# Substitutions in a minibinder against a Streptomyces SH3 domain-containing protein

The starting design is a 72-residue minibinder that rests two helices against its target, an SH3 domain-containing protein from Streptomyces. A long loop and a short final helix extend the interface.

Target sequence: MRMFRKIAVAGTAAAVSTVLFAGTALAAPSYAEGLVVSSSGVKVRANATTTSRVVGSLGPWEKVRLSCQVQAKWVEGNNIWYRLHGQPGWVSARYVHNYTVVEWC

Starting binder: QLTEAQERRRFERWTKRQAKKDPNFKRFAKKNPEDLERIFEHVRLQRQAGRGYQQQGAGNYRPPPALEPLYQ

Computed backbone of the complex, before any changes:
């Protein structure tokens, strides 16, 4: 029985600081927690682009679950898109704040 | 470096300004004080880490427009 897994957290490099929140002890959530921080809400797109079909929307300051992120279409200086958890579609990170680390898809 | 008290003062000023211009935020903030605290803590950690904190790829991230003043 392995009582403790040795977690070799990479040193103090700047990238390590980002990875520390991705560091998992014994259980990691399957989603990150997010918030729509646009006063107009945000469109949910079929793909991580501004030209794909709109498949839904989220309202202003609505809480949302995020599965993973990609680099894709640029939106106002941000090319990060979040895949929604538990529902189809993508939202631009230009309008969604992540409370917790979002893993890469 | 700002102290936590100074950072909280800046955050409270931002909260008041945001509530004046965005009725949806005003309702959100009244109903969700815990979420306000989560925003404060997450932004504070990012500033302490000097932009290397956690977010999606350095240099390709620009925070949502409503939050940009908190990063300045």
């Amino acid at each position: 029985m392995r009582m403790f897994r040795k977690i070799a957290v990479a040193g103090t490099a700047a990238a390590v600081s980002t990875v520390l929140f991705a560091g998992t002890a014994l259980a990691a959530p399957s989603y990150a927690e997010g918030l729509v921080v646009s006063s107009s809400g945000v469109k949910v797109r079929a793909n991580a682009t501004t030209t794909s079909r709109v498949v839904g929307s989220l309202g202003p300051w609505e809480k949302v679950r995020l599965s993973c992120q990609v680099q894709a279409k640029w939106v106002e200086g941000n090319n990060i898109w979040y895949r929604l958890h538990g529902q189809p579609g993508w939202v631009s990170a230009r309008y969604v704040h992540n409370y917790t680390v979002v893993e890469w898809c | 470096q700002l102290t936590e008290a100074q950072e909280r003062r800046r955050f409270e000023r931002w909260t008041k300004r945001q509530a004046k211009k965005d009725p949806n935020f005003k309702r959100f903030a009244k109903k969700n004080p815990e979420d306000l605290e989560r925003i404060f803590e997450h932004v504070r950690l990012q500033r302490q880490a000097g932009r290397g904190y956690q977010q999606q790829g350095a240099g390709n991230y620009r925070p949502p427009p409503a939050l940009e003043p908190l990063y300045q």

The binder's second helix lies against target Leu35, Pro60 and Trp61, its third meets target Lys63 and His97 through Tyr99, and its loop and fourth helix gather around target Arg94.

All structures and binding changes here come from computation, not measurement. Each round makes one substitution in the parent sequence, the best design so far.

## Round 1: F28L

Q: Binder Phe28, in the second helix, rests against target Leu35 and Trp61. Is predicted binding lower or higher after F28L?

A: Much lower. The variant cannot be placed reliably on the target, suggesting that leucine is too small to replace the ring in this hydrophobic patch. Phe28 stays.

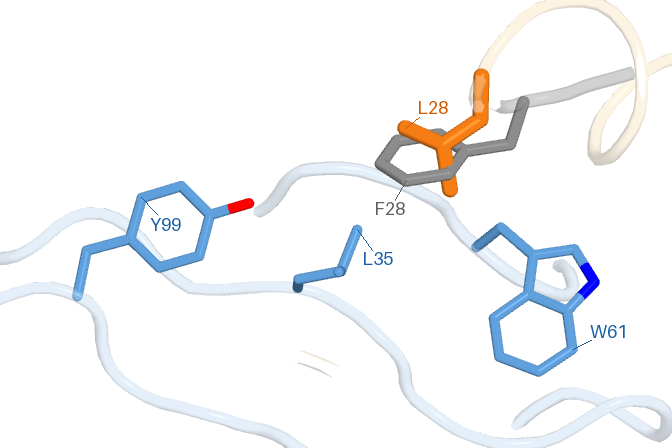
F28L, with the old side chain gray, the new one orange, and target Leu35, Trp61 and Tyr99 blue. In every panel, a dashed line is a polar contact in that particular model; the text counts only contacts that most of the models share.

## Round 2: F25I

Q: Binder Phe25, in the same helix, also touches target Trp61. Is F25I a good or bad idea for binding?

A: A bad idea; predicted binding drops sharply. Isoleucine still reaches Trp61, but the binder sits differently. A branched side chain probably cannot reproduce the fit between aromatic rings. Phe25 stays.

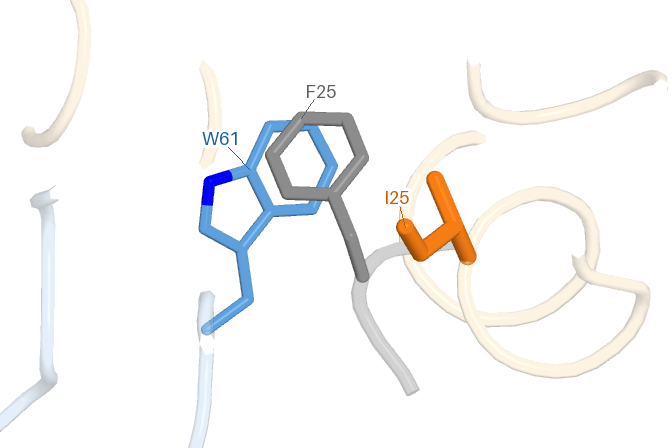
F25I beside target Trp61, with the old binder overlaid on the new pose.

## Round 3: I39L

Q: Binder Ile39, in the third helix, contacts target Leu35 and Tyr99. Does I39L reduce affinity?

A: No, computed affinity is about the same. Leucine meets target His97 instead, perhaps trading one contact for another of similar worth. Ile39 stays.

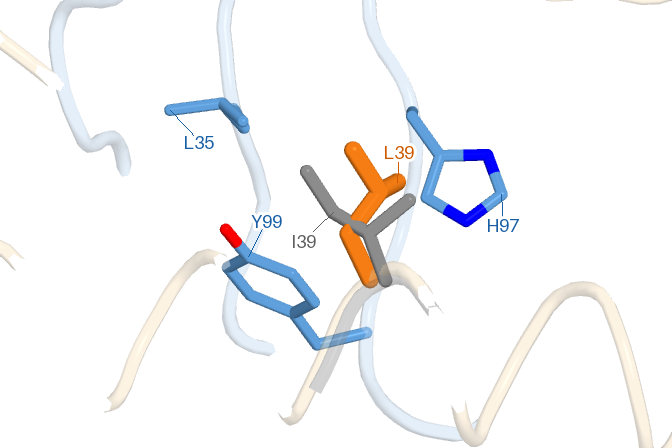
I39L among target Leu35, His97 and Tyr99.

## Round 4: P64G

Q: Binder Pro64, in the long loop, nestles against target Val37, Arg94 and Tyr95. Is binding worse or better with P64G?

A: Neither, by prediction. Glycine makes a backbone-to-backbone hydrogen bond with Arg94, and binder Ala66 reaches target Trp61, which may offset losing the ring. Pro64 stays.

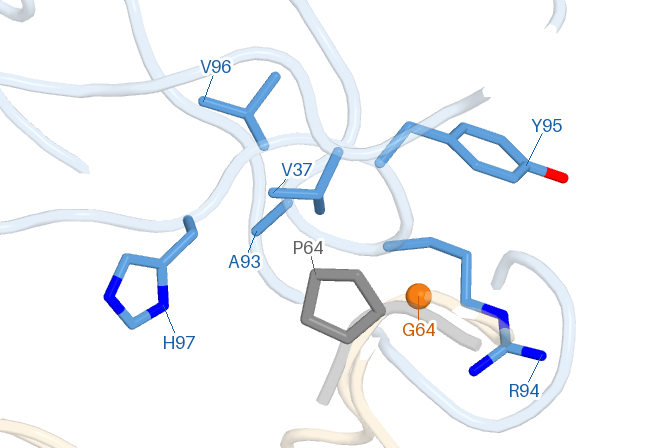
P64G near target Val37 and Ala93 through His97.

## Round 5: R62D

Q: Binder loop residue Arg62 hydrogen-bonds with target Glu76 and Asn78 and lies against Gly77 and the like-charged Arg94. Does the R62D variant bind more tightly than the parent sequence?

A: No; modelled binding is far weaker. Aspartate only grazes target Gly77 and Asn78, the binder shifts, and its Pro63 loses a hydrogen bond to target Arg94. Arginine's reach seems to outweigh the repulsion, and Glu76 may repel aspartate. Arg62 stays.

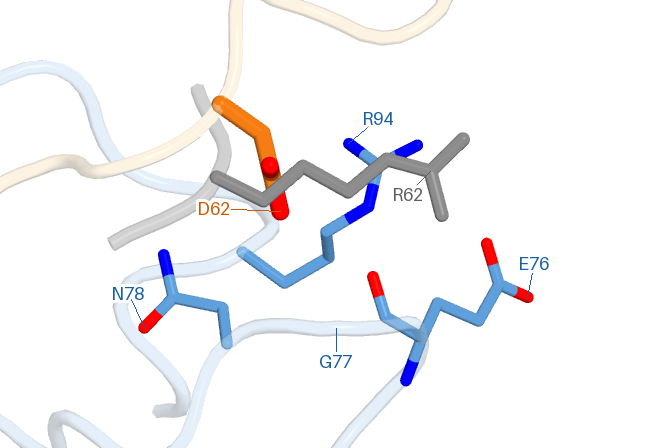
R62D with target Glu76, Gly77, Asn78 and Arg94.

## Round 6: P65W

Q: Binder Pro65, in the fourth helix, sits against target Arg94 and Tyr95. Would I regret ordering P65W?

A: Probably; predicted binding gets much worse. Tryptophan finds no stable contact, and the shifted binder loses loop contacts with target Trp74, Glu76 and Gly77. The broad ring is likely too bulky here. The substitution is dropped.

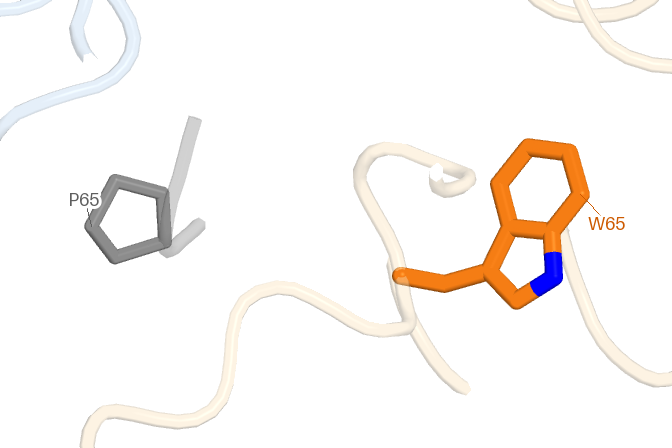
P65W, with the old binder overlaid on the new pose and no target residue near enough to draw.

## Round 7: N32Q

Q: Binder Asn32, between the second and third helices, hydrogen-bonds to target Lys63. Is binding lower or higher after N32Q?

A: Neither; the prediction is essentially the same. Glutamine only brushes Lys63, but binder Asp35 now leans against that lysine and may compensate. Asn32 stays.

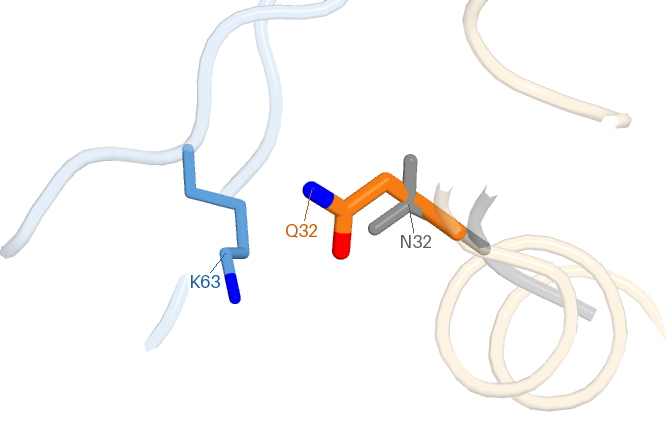
N32Q beside target Lys63.

## Round 8: A66P

Q: Binder Ala66, in the fourth helix, lightly touches target Val37 and Trp61. A66P: good idea or bad?

A: Bad; expected binding falls steeply. Proline presses on target Arg94, the binder moves, and its Arg62 loses contacts with target Glu76 and Arg94. Proline's constrained backbone may distort this segment. Ala66 stays.

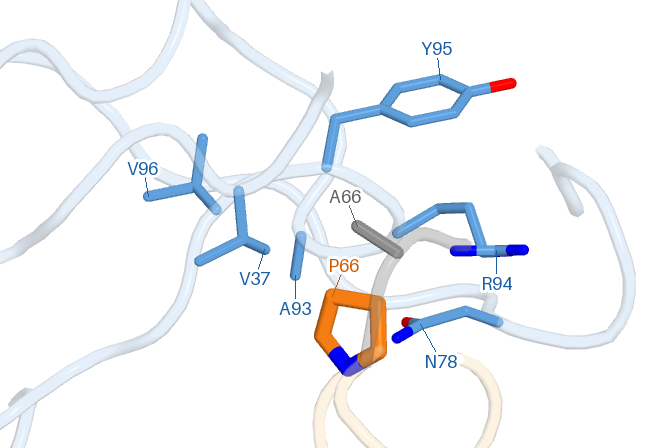
A66P near target Val37, Asn78 and Ala93 through Val96, with the old binder overlaid on the new pose.

## Round 9: N24H

Q: Binder Asn24, in the second helix, contacts target Pro60. Does N24H reduce affinity?

A: No, it raises predicted affinity. Histidine also contacts Pro60, while binder His42 loses a hydrogen bond to target His97. The contacts do not explain the gain, though a flat ring may fit better against proline. N24H joins the parent sequence.

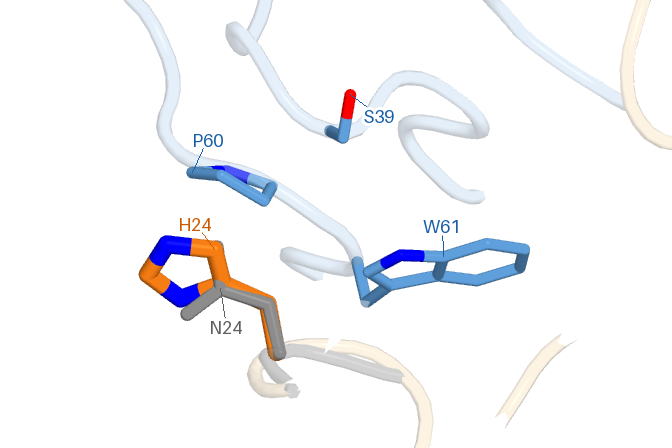
N24H with target Ser39, Pro60 and Trp61.

## Round 10: Q56Y

Q: In this parent sequence, binder loop residue Gln56 just skims target Trp104. Is binding worse or better with Q56Y?

A: Neither; computed binding hardly changes. Tyrosine hydrogen-bonds to target Tyr82 and Asn98, so added contacts need not bring a gain. Gln56 stays.

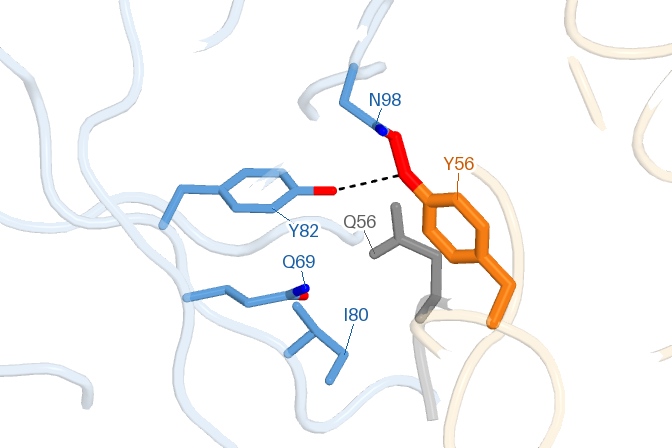
Q56Y with target Gln69, Ile80, Tyr82 and Asn98.

## Round 11: P65K

Q: Binder Pro65 still rests on target Arg94 and Tyr95. Does the P65K variant bind more tightly than the parent sequence?

A: Yes, it is predicted to. Lysine keeps both contacts, adding a salt bridge to target Glu76 and a backbone hydrogen bond with Arg94. Binder Gln56 and Ala58 also gain contacts near the target's C-terminus. Lysine probably benefits from being slimmer than tryptophan while offering the charge and backbone NH that proline lacks. P65K is carried forward.

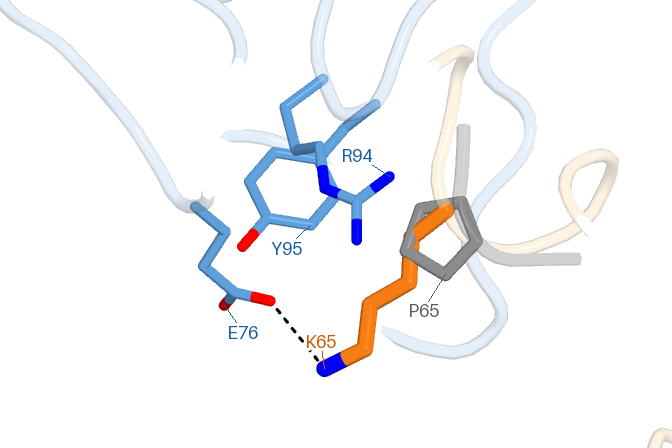
P65K with target Glu76, Arg94 and Tyr95.

## Round 12: A58S

Q: Binder loop residue Ala58 now lies against target Trp104. Would I regret ordering A58S?

A: Not really; predicted binding is about unchanged. Serine holds no lasting contact, suggesting that alanine's contributes little. Ala58 stays.

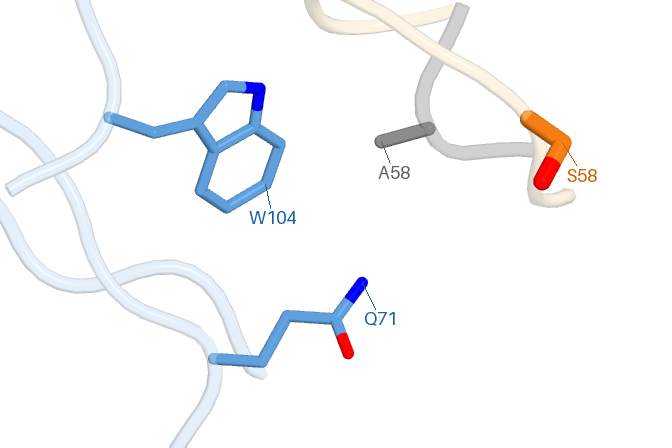
A58S near target Gln71 and Trp104.

## Round 13: Q56E

Q: Binder Gln56 now touches target Val101 and Val102, hydrogen-bonding to the latter's backbone and to target Gln69. Is binding lower or higher after Q56E?

A: Neither, as modelled. Glutamate has no consistent partner, so glutamine's bonds may be worth little more than bonds to water. Gln56 stays.

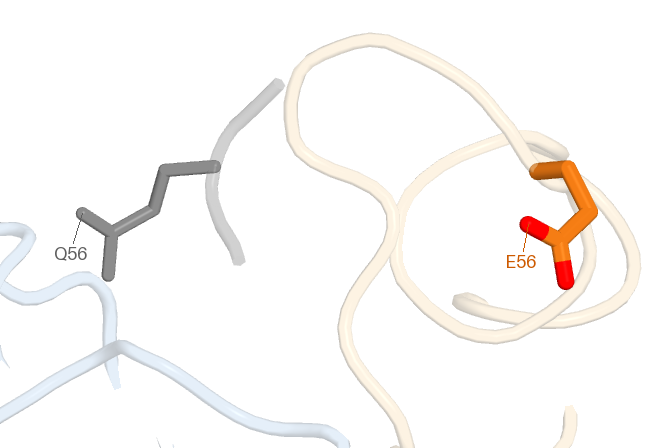
Q56E, with the old binder overlaid on the new pose and no target residue near enough to draw.

## Round 14: Q56I

Q: Q56I puts a hydrophobic side chain where binder Gln56 meets target Gln69, Val101 and Val102. Good idea or bad?

A: Neither, really; predicted binding holds steady. Isoleucine does not settle against the target, again suggesting that these contacts are dispensable. The parent sequence stands.

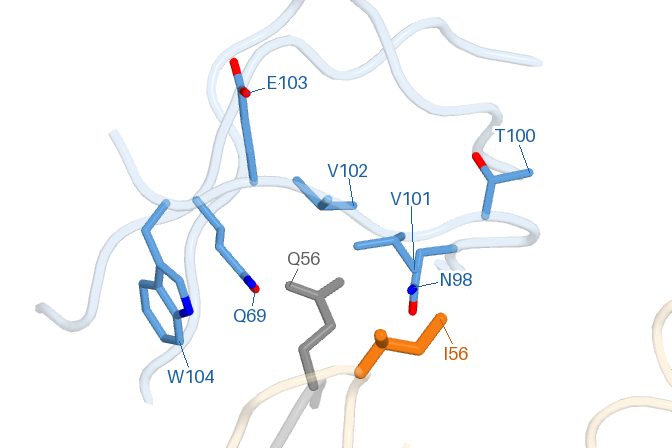
Q56I near target Gln69, Asn98 and Thr100 through Trp104.

## Round 15: Q18L

Q: Binder Gln18, in the first helix, leans on target Trp61. Does Q18L reduce affinity?

A: No, expected affinity stays about level. Leucine also touches Trp61, and either side chain apparently serves. Gln18 stays.

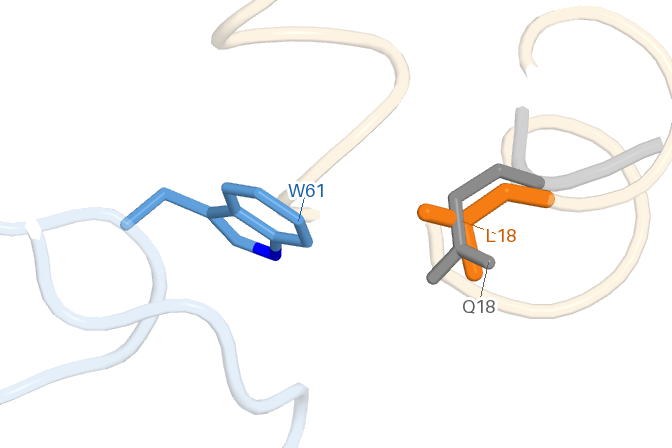
Q18L beside target Trp61.

## Round 16: Q56S

Q: Q56S shortens the binder side chain that reaches target Gln69, Val101 and Val102. Is binding worse or better?

A: Neither; the prediction barely moves. Serine contacts target Trp104 instead, consistent with a tolerant loop position. Gln56 stays.

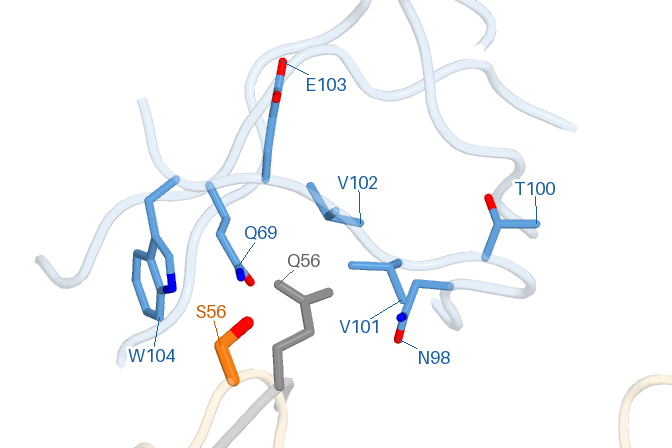
Q56S near target Gln69, Asn98 and Thr100 through Trp104.

## Round 17: A58F

Q: Binder Ala58 offers target Trp104 only a methyl group. Does the A58F variant bind more tightly than the parent sequence?

A: No, computed binding is essentially unchanged. Phenylalanine reaches target Gln71 as well as Trp104, but binder Tyr61 loses contact with target Asn79. As with serine, side-chain identity seems to matter little here. Ala58 stays.

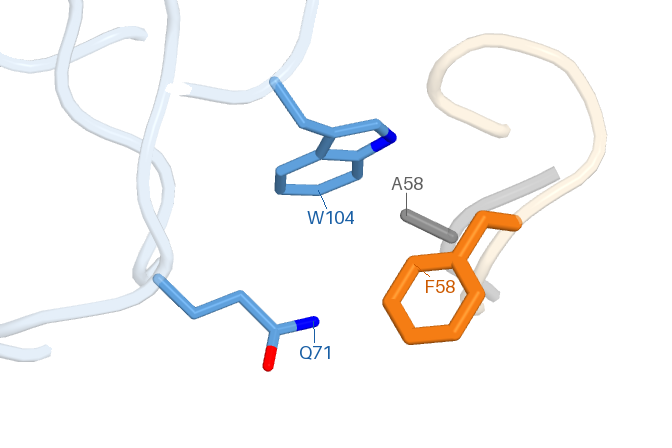
A58F with target Gln71 and Trp104.

## The resulting design

The best design carries N24H and P65K and is predicted to bind far better than the start, with a confidently modelled interface.

Final binder: QLTEAQERRRFERWTKRQAKKDPHFKRFAKKNPEDLERIFEHVRLQRQAGRGYQQQGAGNYRPPKALEPLYQ

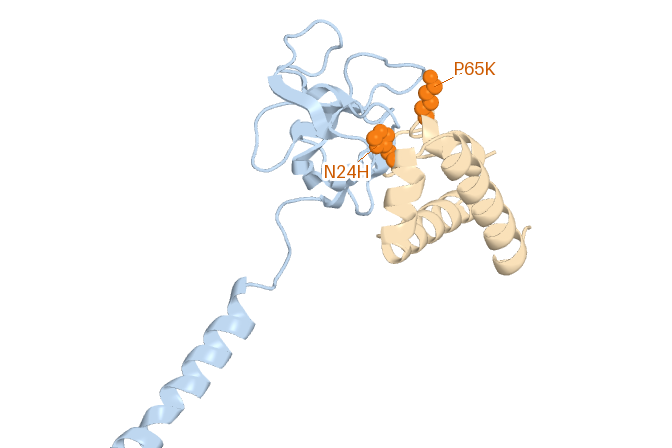
The final complex, with the target pale blue, the binder pale orange, and the N24H and P65K side chains as orange spheres.

## What this target wants from a binder

Around target Leu35, Pro60 and Trp61, the predictions favor aromatic rings: binder Phe25 and Phe28, with His24 alongside. Around target Glu76, Arg94 and Tyr95, they favor long, positively charged side chains: binder Arg62 and Lys65. Binder Asp35, Arg38 and Glu68 add modelled salt bridges to target Lys63, Glu33 and Arg94, respectively, though no round tests them.

The predictions argue against trading the binder's phenylalanines for smaller aliphatic residues, and against aspartate at 62, tryptophan at 65 or proline at 66. Binder positions 18, 32, 39, 56, 58 and 64 accept the substitutions tried, with no clear predicted gain.